Biochemist: The target is BtrO, the 4-(gamma-L-glutamylamino)butanoyl-[BtrI acyl-carrier protein] monooxygenase of Niallia circulans.

Target sequence: MDNKERNTLYQVVYAISGVTGEDGDELVETFKQGPMEVDKRDFFEIVQRVESLFDCTLDMNLEGPYLIHADEIVTKITKLNV

Starting minibinder: SSIEERALEALSEYVERNRDFYLAIGIDPEELVRMAYEVYLERVREGLIKAEDYDDPLVLYYIKKEAVQRLKAQ

Backbone model:
């Protein structure tokens, strides 16, 4: 993982942690096993934080189920910042 | 209280929950509440949202996103 991808991951994890209250290291382990399901309020708060950090639009699923795929988010952001 | 007063209260609550985040990215939380309320009223007047939708997470997401974009453009 290059430095940009690593920094992006930390910022994404920080956004998620700030909304859910879950520890960042625990979130990293959770995402190794698959996506994290969150409720609608947390989902849109997380998306809002990430999009505000990176000045982007993620085109997330608006109807649910509300799943956070951190690796997919990092990939989308990394491609936008090329 | 009126629907508009409840909407302002909901926007204030969402911004306060995220206060540290907005401060960290250089957004004044009090200015964000004011801008988000302006966007809410505009969208209701335009018929794009209903006044009673002030507590819908999706509606709040669009309102806050536009408000942040406006503040950053200043």

Structural biologist: Every structure and binding outcome here is a prediction, with no measurement behind it.

Biochemist: What happens with Phe21Tyr in the binder's first helix, plus Lys64Leu and Lys65Arg in its third?

Structural biologist: Phe21 rests against target Arg49 and Ser52, Lys64 grazes target Gln48, and Lys65 bonds with target Glu51 and Thr57. Predicted binding is about unchanged, so the starting design remains the running best. Tyr21 hydrogen-bonds to the target backbone at Arg49 and Leu53, Leu64 still grazes Gln48, and Arg65 loses the lysine's bonds. Gains and losses may cancel.

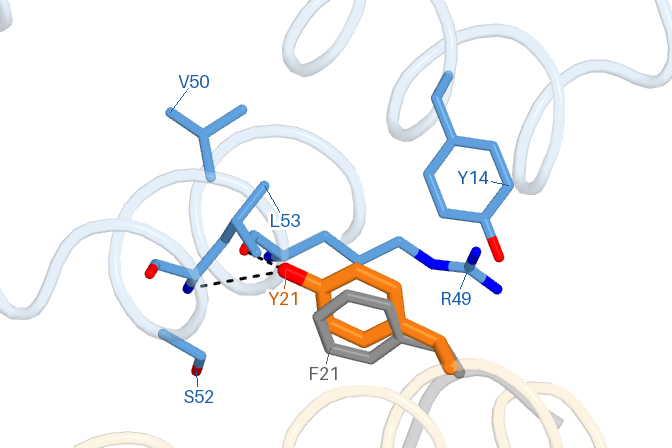
Phe21Tyr is shown with the old side chain gray, the new one orange, and target residues including Tyr14, Arg49, Ser52 and Leu53 blue. Dashes in these pictures mark polar contacts in a single prediction; some don't hold up in repeat predictions, and the text doesn't count them.

Biochemist: And Asn18Asp, in the first helix?

Structural biologist: Asn18 hydrogen-bonds to target Arg49. The mutant ranks lower. Aspartate forms a salt bridge with that arginine but also sits near target Glu45, where repulsion may outweigh the gain.

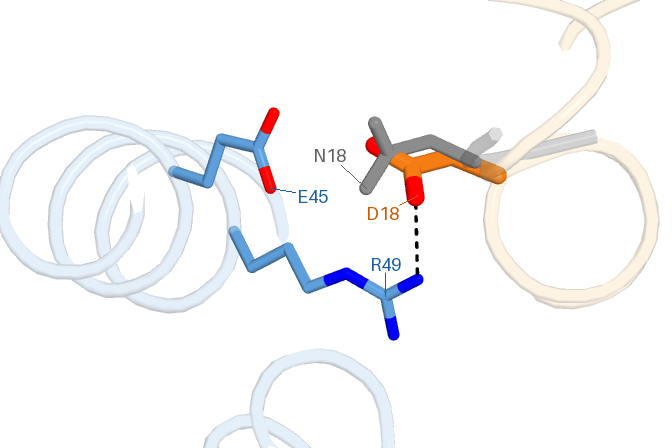
Asn18Asp is shown with target Glu45 and Arg49.

Biochemist: What about Ala7Val and Tyr22Phe in the first helix, with Val59Asn in the third?

Structural biologist: Of the old residues, only Tyr22 reaches the target, brushing Gln48. The ranking hardly moves. None of the new side chains makes a lasting contact, which probably explains why.

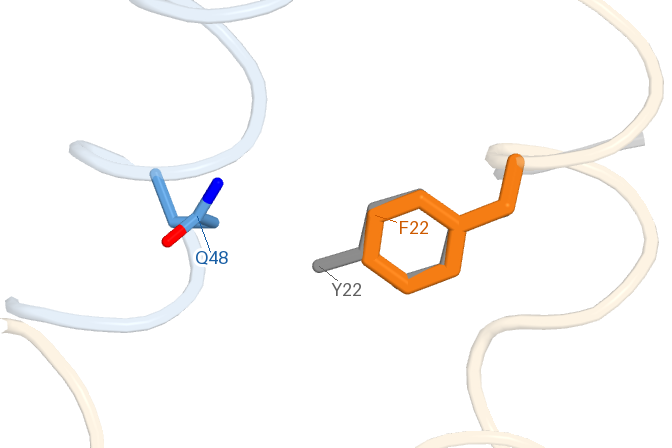
Tyr22Phe appears beside target Gln48.

Biochemist: How does Arg17His fare, in the first helix?

Structural biologist: Arg17 pairs with target Glu45 but lies near the positive target Arg41. Predicted affinity increases slightly, and this becomes the running best. His17 has no stable contact, while binder Lys64 settles against target Gln48. Relieving the repulsion may be worth more than the lost salt bridge.

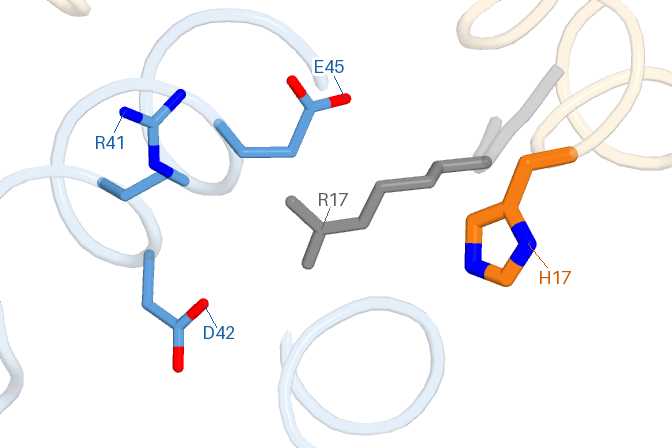
Arg17His is drawn with target Arg41, Asp42 and Glu45.

Biochemist: With His17 carried forward, what does Tyr22Phe do alone?

Structural biologist: In this running best, Tyr22 hydrogen-bonds to target Gln48. The mutant is expected to be a weaker binder. Phenylalanine lacks the hydroxyl and only skims Gln48. The earlier mutant containing this replacement had no such bond to lose, which may explain the difference.

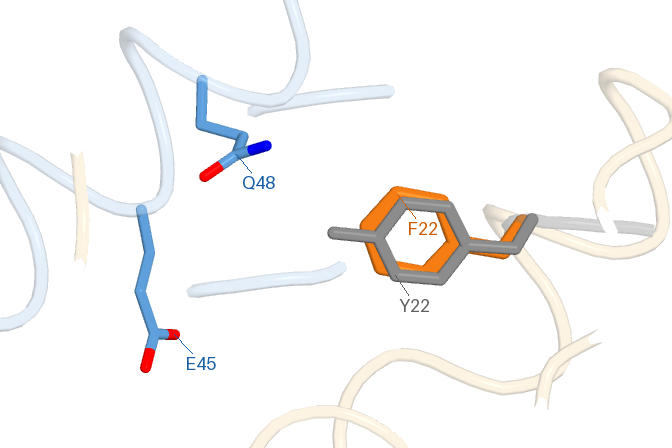
Tyr22Phe is shown with target Glu45 and Gln48.

Biochemist: And Tyr22Ser?

Structural biologist: The same bond to target Gln48 is in play. Predicted binding is far weaker. Serine's hydroxyl seems too close to the backbone to reach the target, and binder Tyr61 and Lys65 lose contacts too. The aromatic ring probably helps support the surrounding interface.

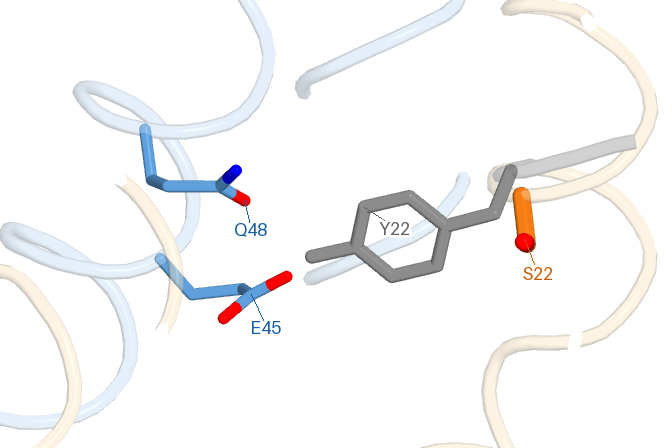
Tyr22Ser appears with target Glu45 and Gln48.

Biochemist: What about combining Tyr14Lys, Asn18Asp and Lys65Val?

Structural biologist: In the binder's first helix, Tyr14 hydrogen-bonds to target Glu45, and Asn18 to target Arg49. Lys65 bonds with target Glu51, Cys56 and Thr57. This mutant comes out about level and is not kept. Lys14 forms a salt bridge with Glu45 and Asp18 with Arg49, though each also nears a like charge, and Val65 makes only glancing contact. The new pairings may offset the losses.

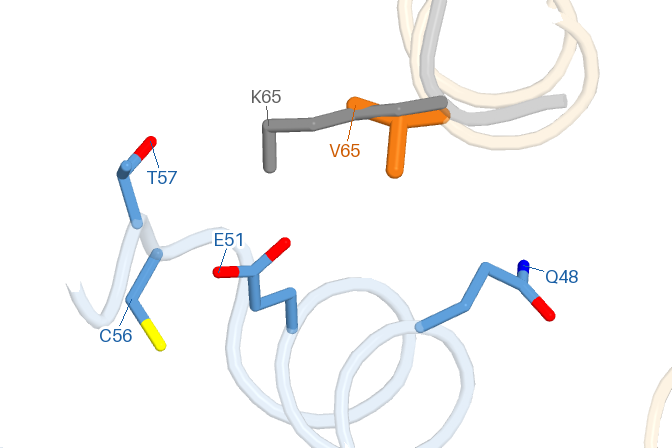
Lys65Val is drawn with target Gln48, Glu51, Cys56 and Thr57.

Biochemist: What does Leu58Glu do in the third helix?

Structural biologist: Leu58 lies against target Phe44 and Leu62. The mutant comes out slightly ahead in the prediction and becomes the running best. Glu58 keeps the Phe44 contact but leaves Leu62, and binder Pro57 now meets Phe44 too. A small shift in packing might help, but the contacts give no clear explanation.

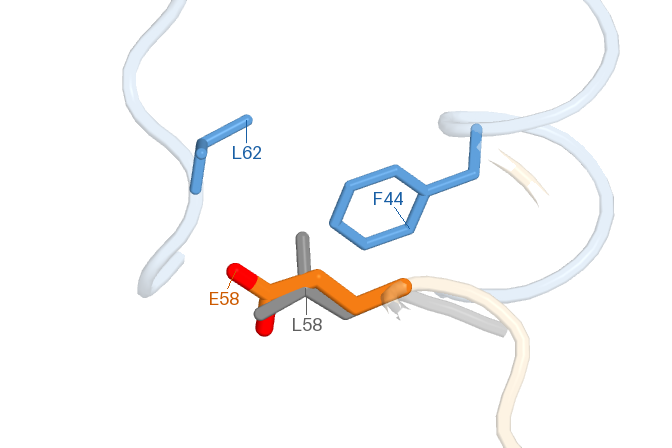
Leu58Glu is shown beside target Phe44 and Leu62.

Biochemist: Keeping Glu58, what about Lys65Arg alone?

Structural biologist: Lys65 has a salt bridge to target Glu51 and hydrogen bonds to target Thr57 and the Cys56 backbone. Predicted affinity stays about the same, so lysine remains. Arginine merely brushes the target, and binder Tyr22 loses its hydrogen bond, but binder Glu58 and Tyr62 gain contact with target Leu62, perhaps compensating.

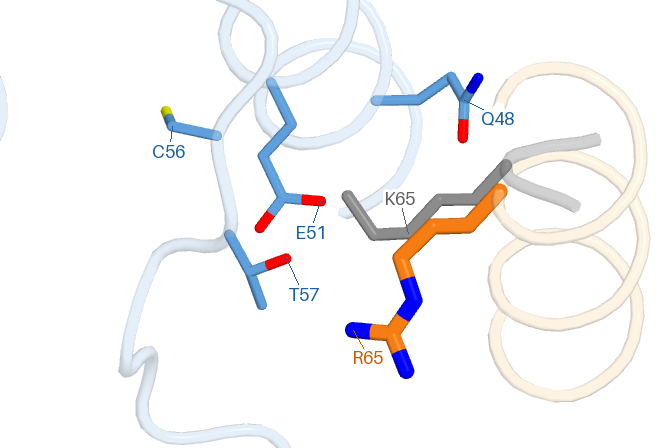
Lys65Arg appears with target Gln48, Glu51, Cys56 and Thr57.

Biochemist: And Asp55Ser, in the loop before the binder's third helix?

Structural biologist: Binder Asp55 holds target Arg41 through a salt bridge and a backbone hydrogen bond. The mutant ranks about equally, leaving the running best in place. Serine makes no lasting contact, suggesting that this pairing adds little, as is common for exposed salt bridges.

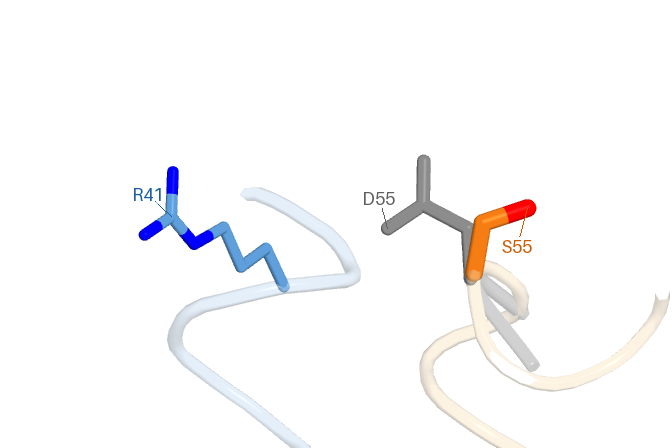
Asp55Ser is drawn beside target Arg41.

Biochemist: How about Pro57Tyr, near the start of the third helix?

Structural biologist: Pro57 nestles against target Arg41 and Phe44. Predicted affinity decreases. Tyrosine touches both and adds target Lys40, but binder Tyr22 and Asp55 lose hydrogen bonds, and binder Ile25 parts from target Leu53. The larger ring may shift how the binder sits.

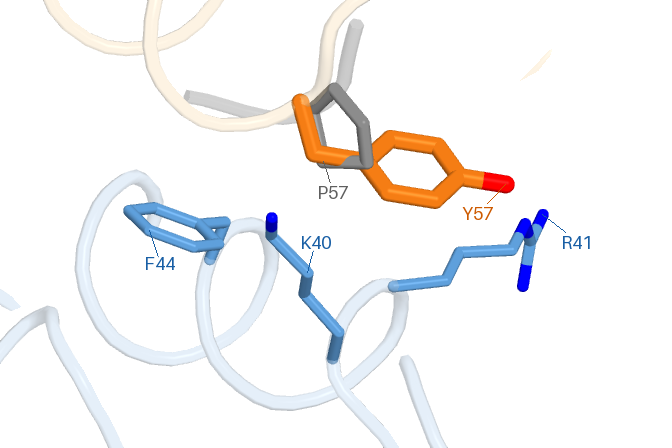
Pro57Tyr is shown with target Lys40, Arg41 and Phe44.

Biochemist: What happens with Asn18His and Ala24Phe in the first helix, plus Lys72Arg in the third?

Structural biologist: Asn18 bonds to target Arg49, Ala24 scarcely reaches target Tyr14, and Lys72 engages target Asp55 and the Ser52 backbone. This mutant is expected to be a stronger binder and becomes the running best. His18 keeps the Arg49 bond and also leans on target Glu45, Phe24 lies against target Tyr14 and Leu53, and Arg72 preserves the lysine's bonds. Added hydrophobic burial is a plausible reason, but no replacement can be credited alone.

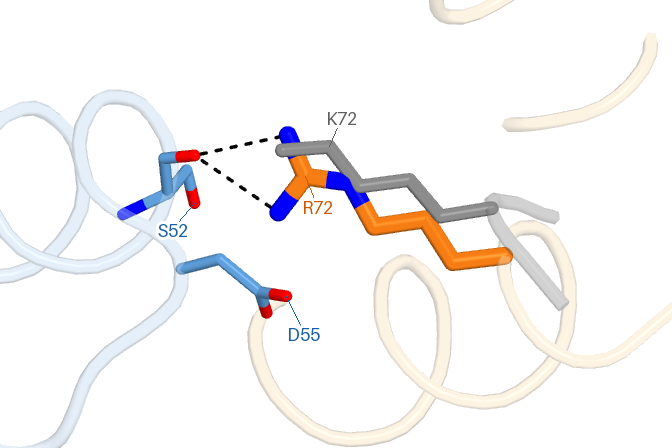
Lys72Arg appears with target Ser52 and Asp55.

Biochemist: From there, what about Tyr22Phe, Tyr37Phe and Tyr62Leu, in the first, second and third helices respectively?

Structural biologist: Tyr22 bonds to target Gln48, Tyr37 has no stable target contact, and Tyr62 grazes target Leu62. The mutant comes out behind in the prediction. Phe22 loses the bond, the other new residues make no lasting contact, and binder Phe24 leaves target Leu53. The missing hydroxyl at position 22 is a likely contributor, since Tyr22Phe alone also ranks lower.

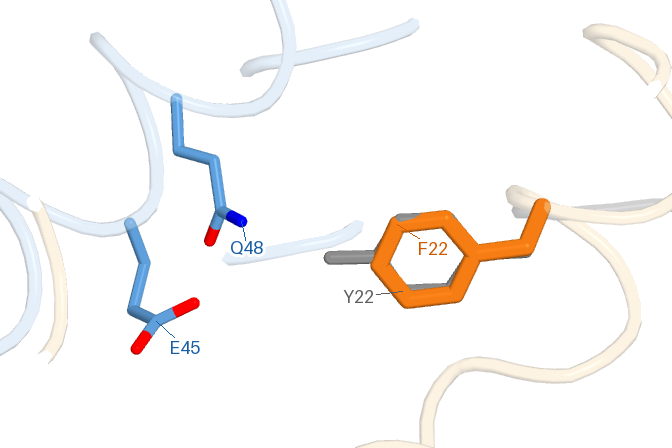
Tyr22Phe is drawn with target Glu45 and Gln48.

Biochemist: And Glu4Arg, early in the first helix?

Structural biologist: Glu4 has no regular contact with the target. Predicted binding is essentially unchanged, and the replacement is not kept. Arg4 also stays clear. Binder Asp55 loses its bonds to target Arg41, again suggesting they are dispensable.

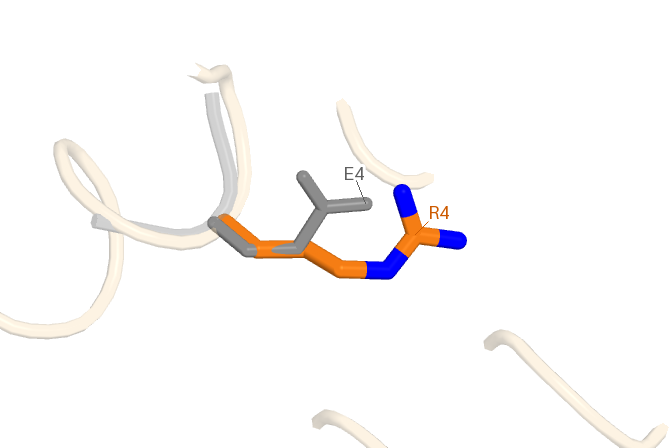
Glu4Arg is shown with no target residue near enough to draw.

Biochemist: Which design is best overall?

Structural biologist: The one carrying Arg17His, Asn18His, Ala24Phe, Leu58Glu and Lys72Arg. It ranks far higher than the start, and its interface is confidently predicted.

Final sequence: SSIEERALEALSEYVEHHRDFYLFIGIDPEELVRMAYEVYLERVREGLIKAEDYDDPEVLYYIKKEAVQRLRAQ

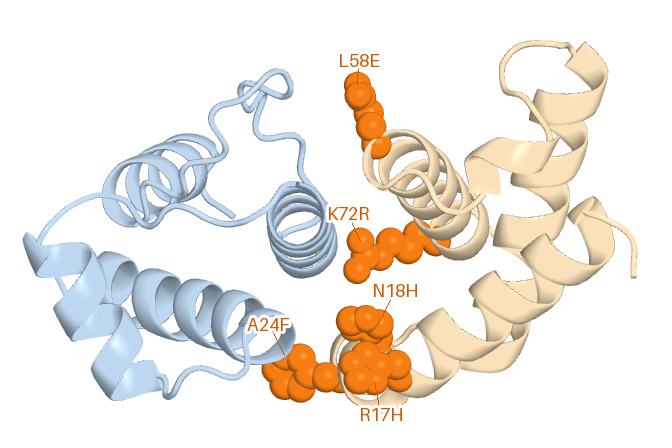
The final complex has the target pale blue, the binder pale orange, and side chains that differ from the start as orange spheres.

Biochemist: So what does this target want from a binder?

Structural biologist: The predictions favor two helices covering the target's stretch from Arg41 to Thr57. On the binder's first helix, the best-supported preference is tyrosine at 22, with a ring and a hydroxyl that reaches target Gln48. Hydrophobic Phe21, Phe24 and Ile25 cover target Arg49, Tyr14, Ser52 and Leu53. Binder Tyr14 and His18 offer largely neutral hydrogen-bonding groups to target Glu45 and Arg49.

On the third helix, compact Pro57 and Glu58 meet target Phe44, and Tyr61, never replaced, spans target Phe44, Val47, Gln48 and Glu51. Positive side chains at 64, 65 and 72 pair with target Glu45, Glu51 and Asp55, although position 65 tolerates change, as does the binder's own Asp55.

The predictions disfavor shrinking position 22, removing its hydroxyl once it bonds, or putting a bulky tyrosine at 57. They also lean against arginine at 17 or a lone aspartate replacement at 18, probably because the target's Arg41, Glu45 and Arg49 alternate in charge, so a side chain attracted to one can be repelled by its neighbor.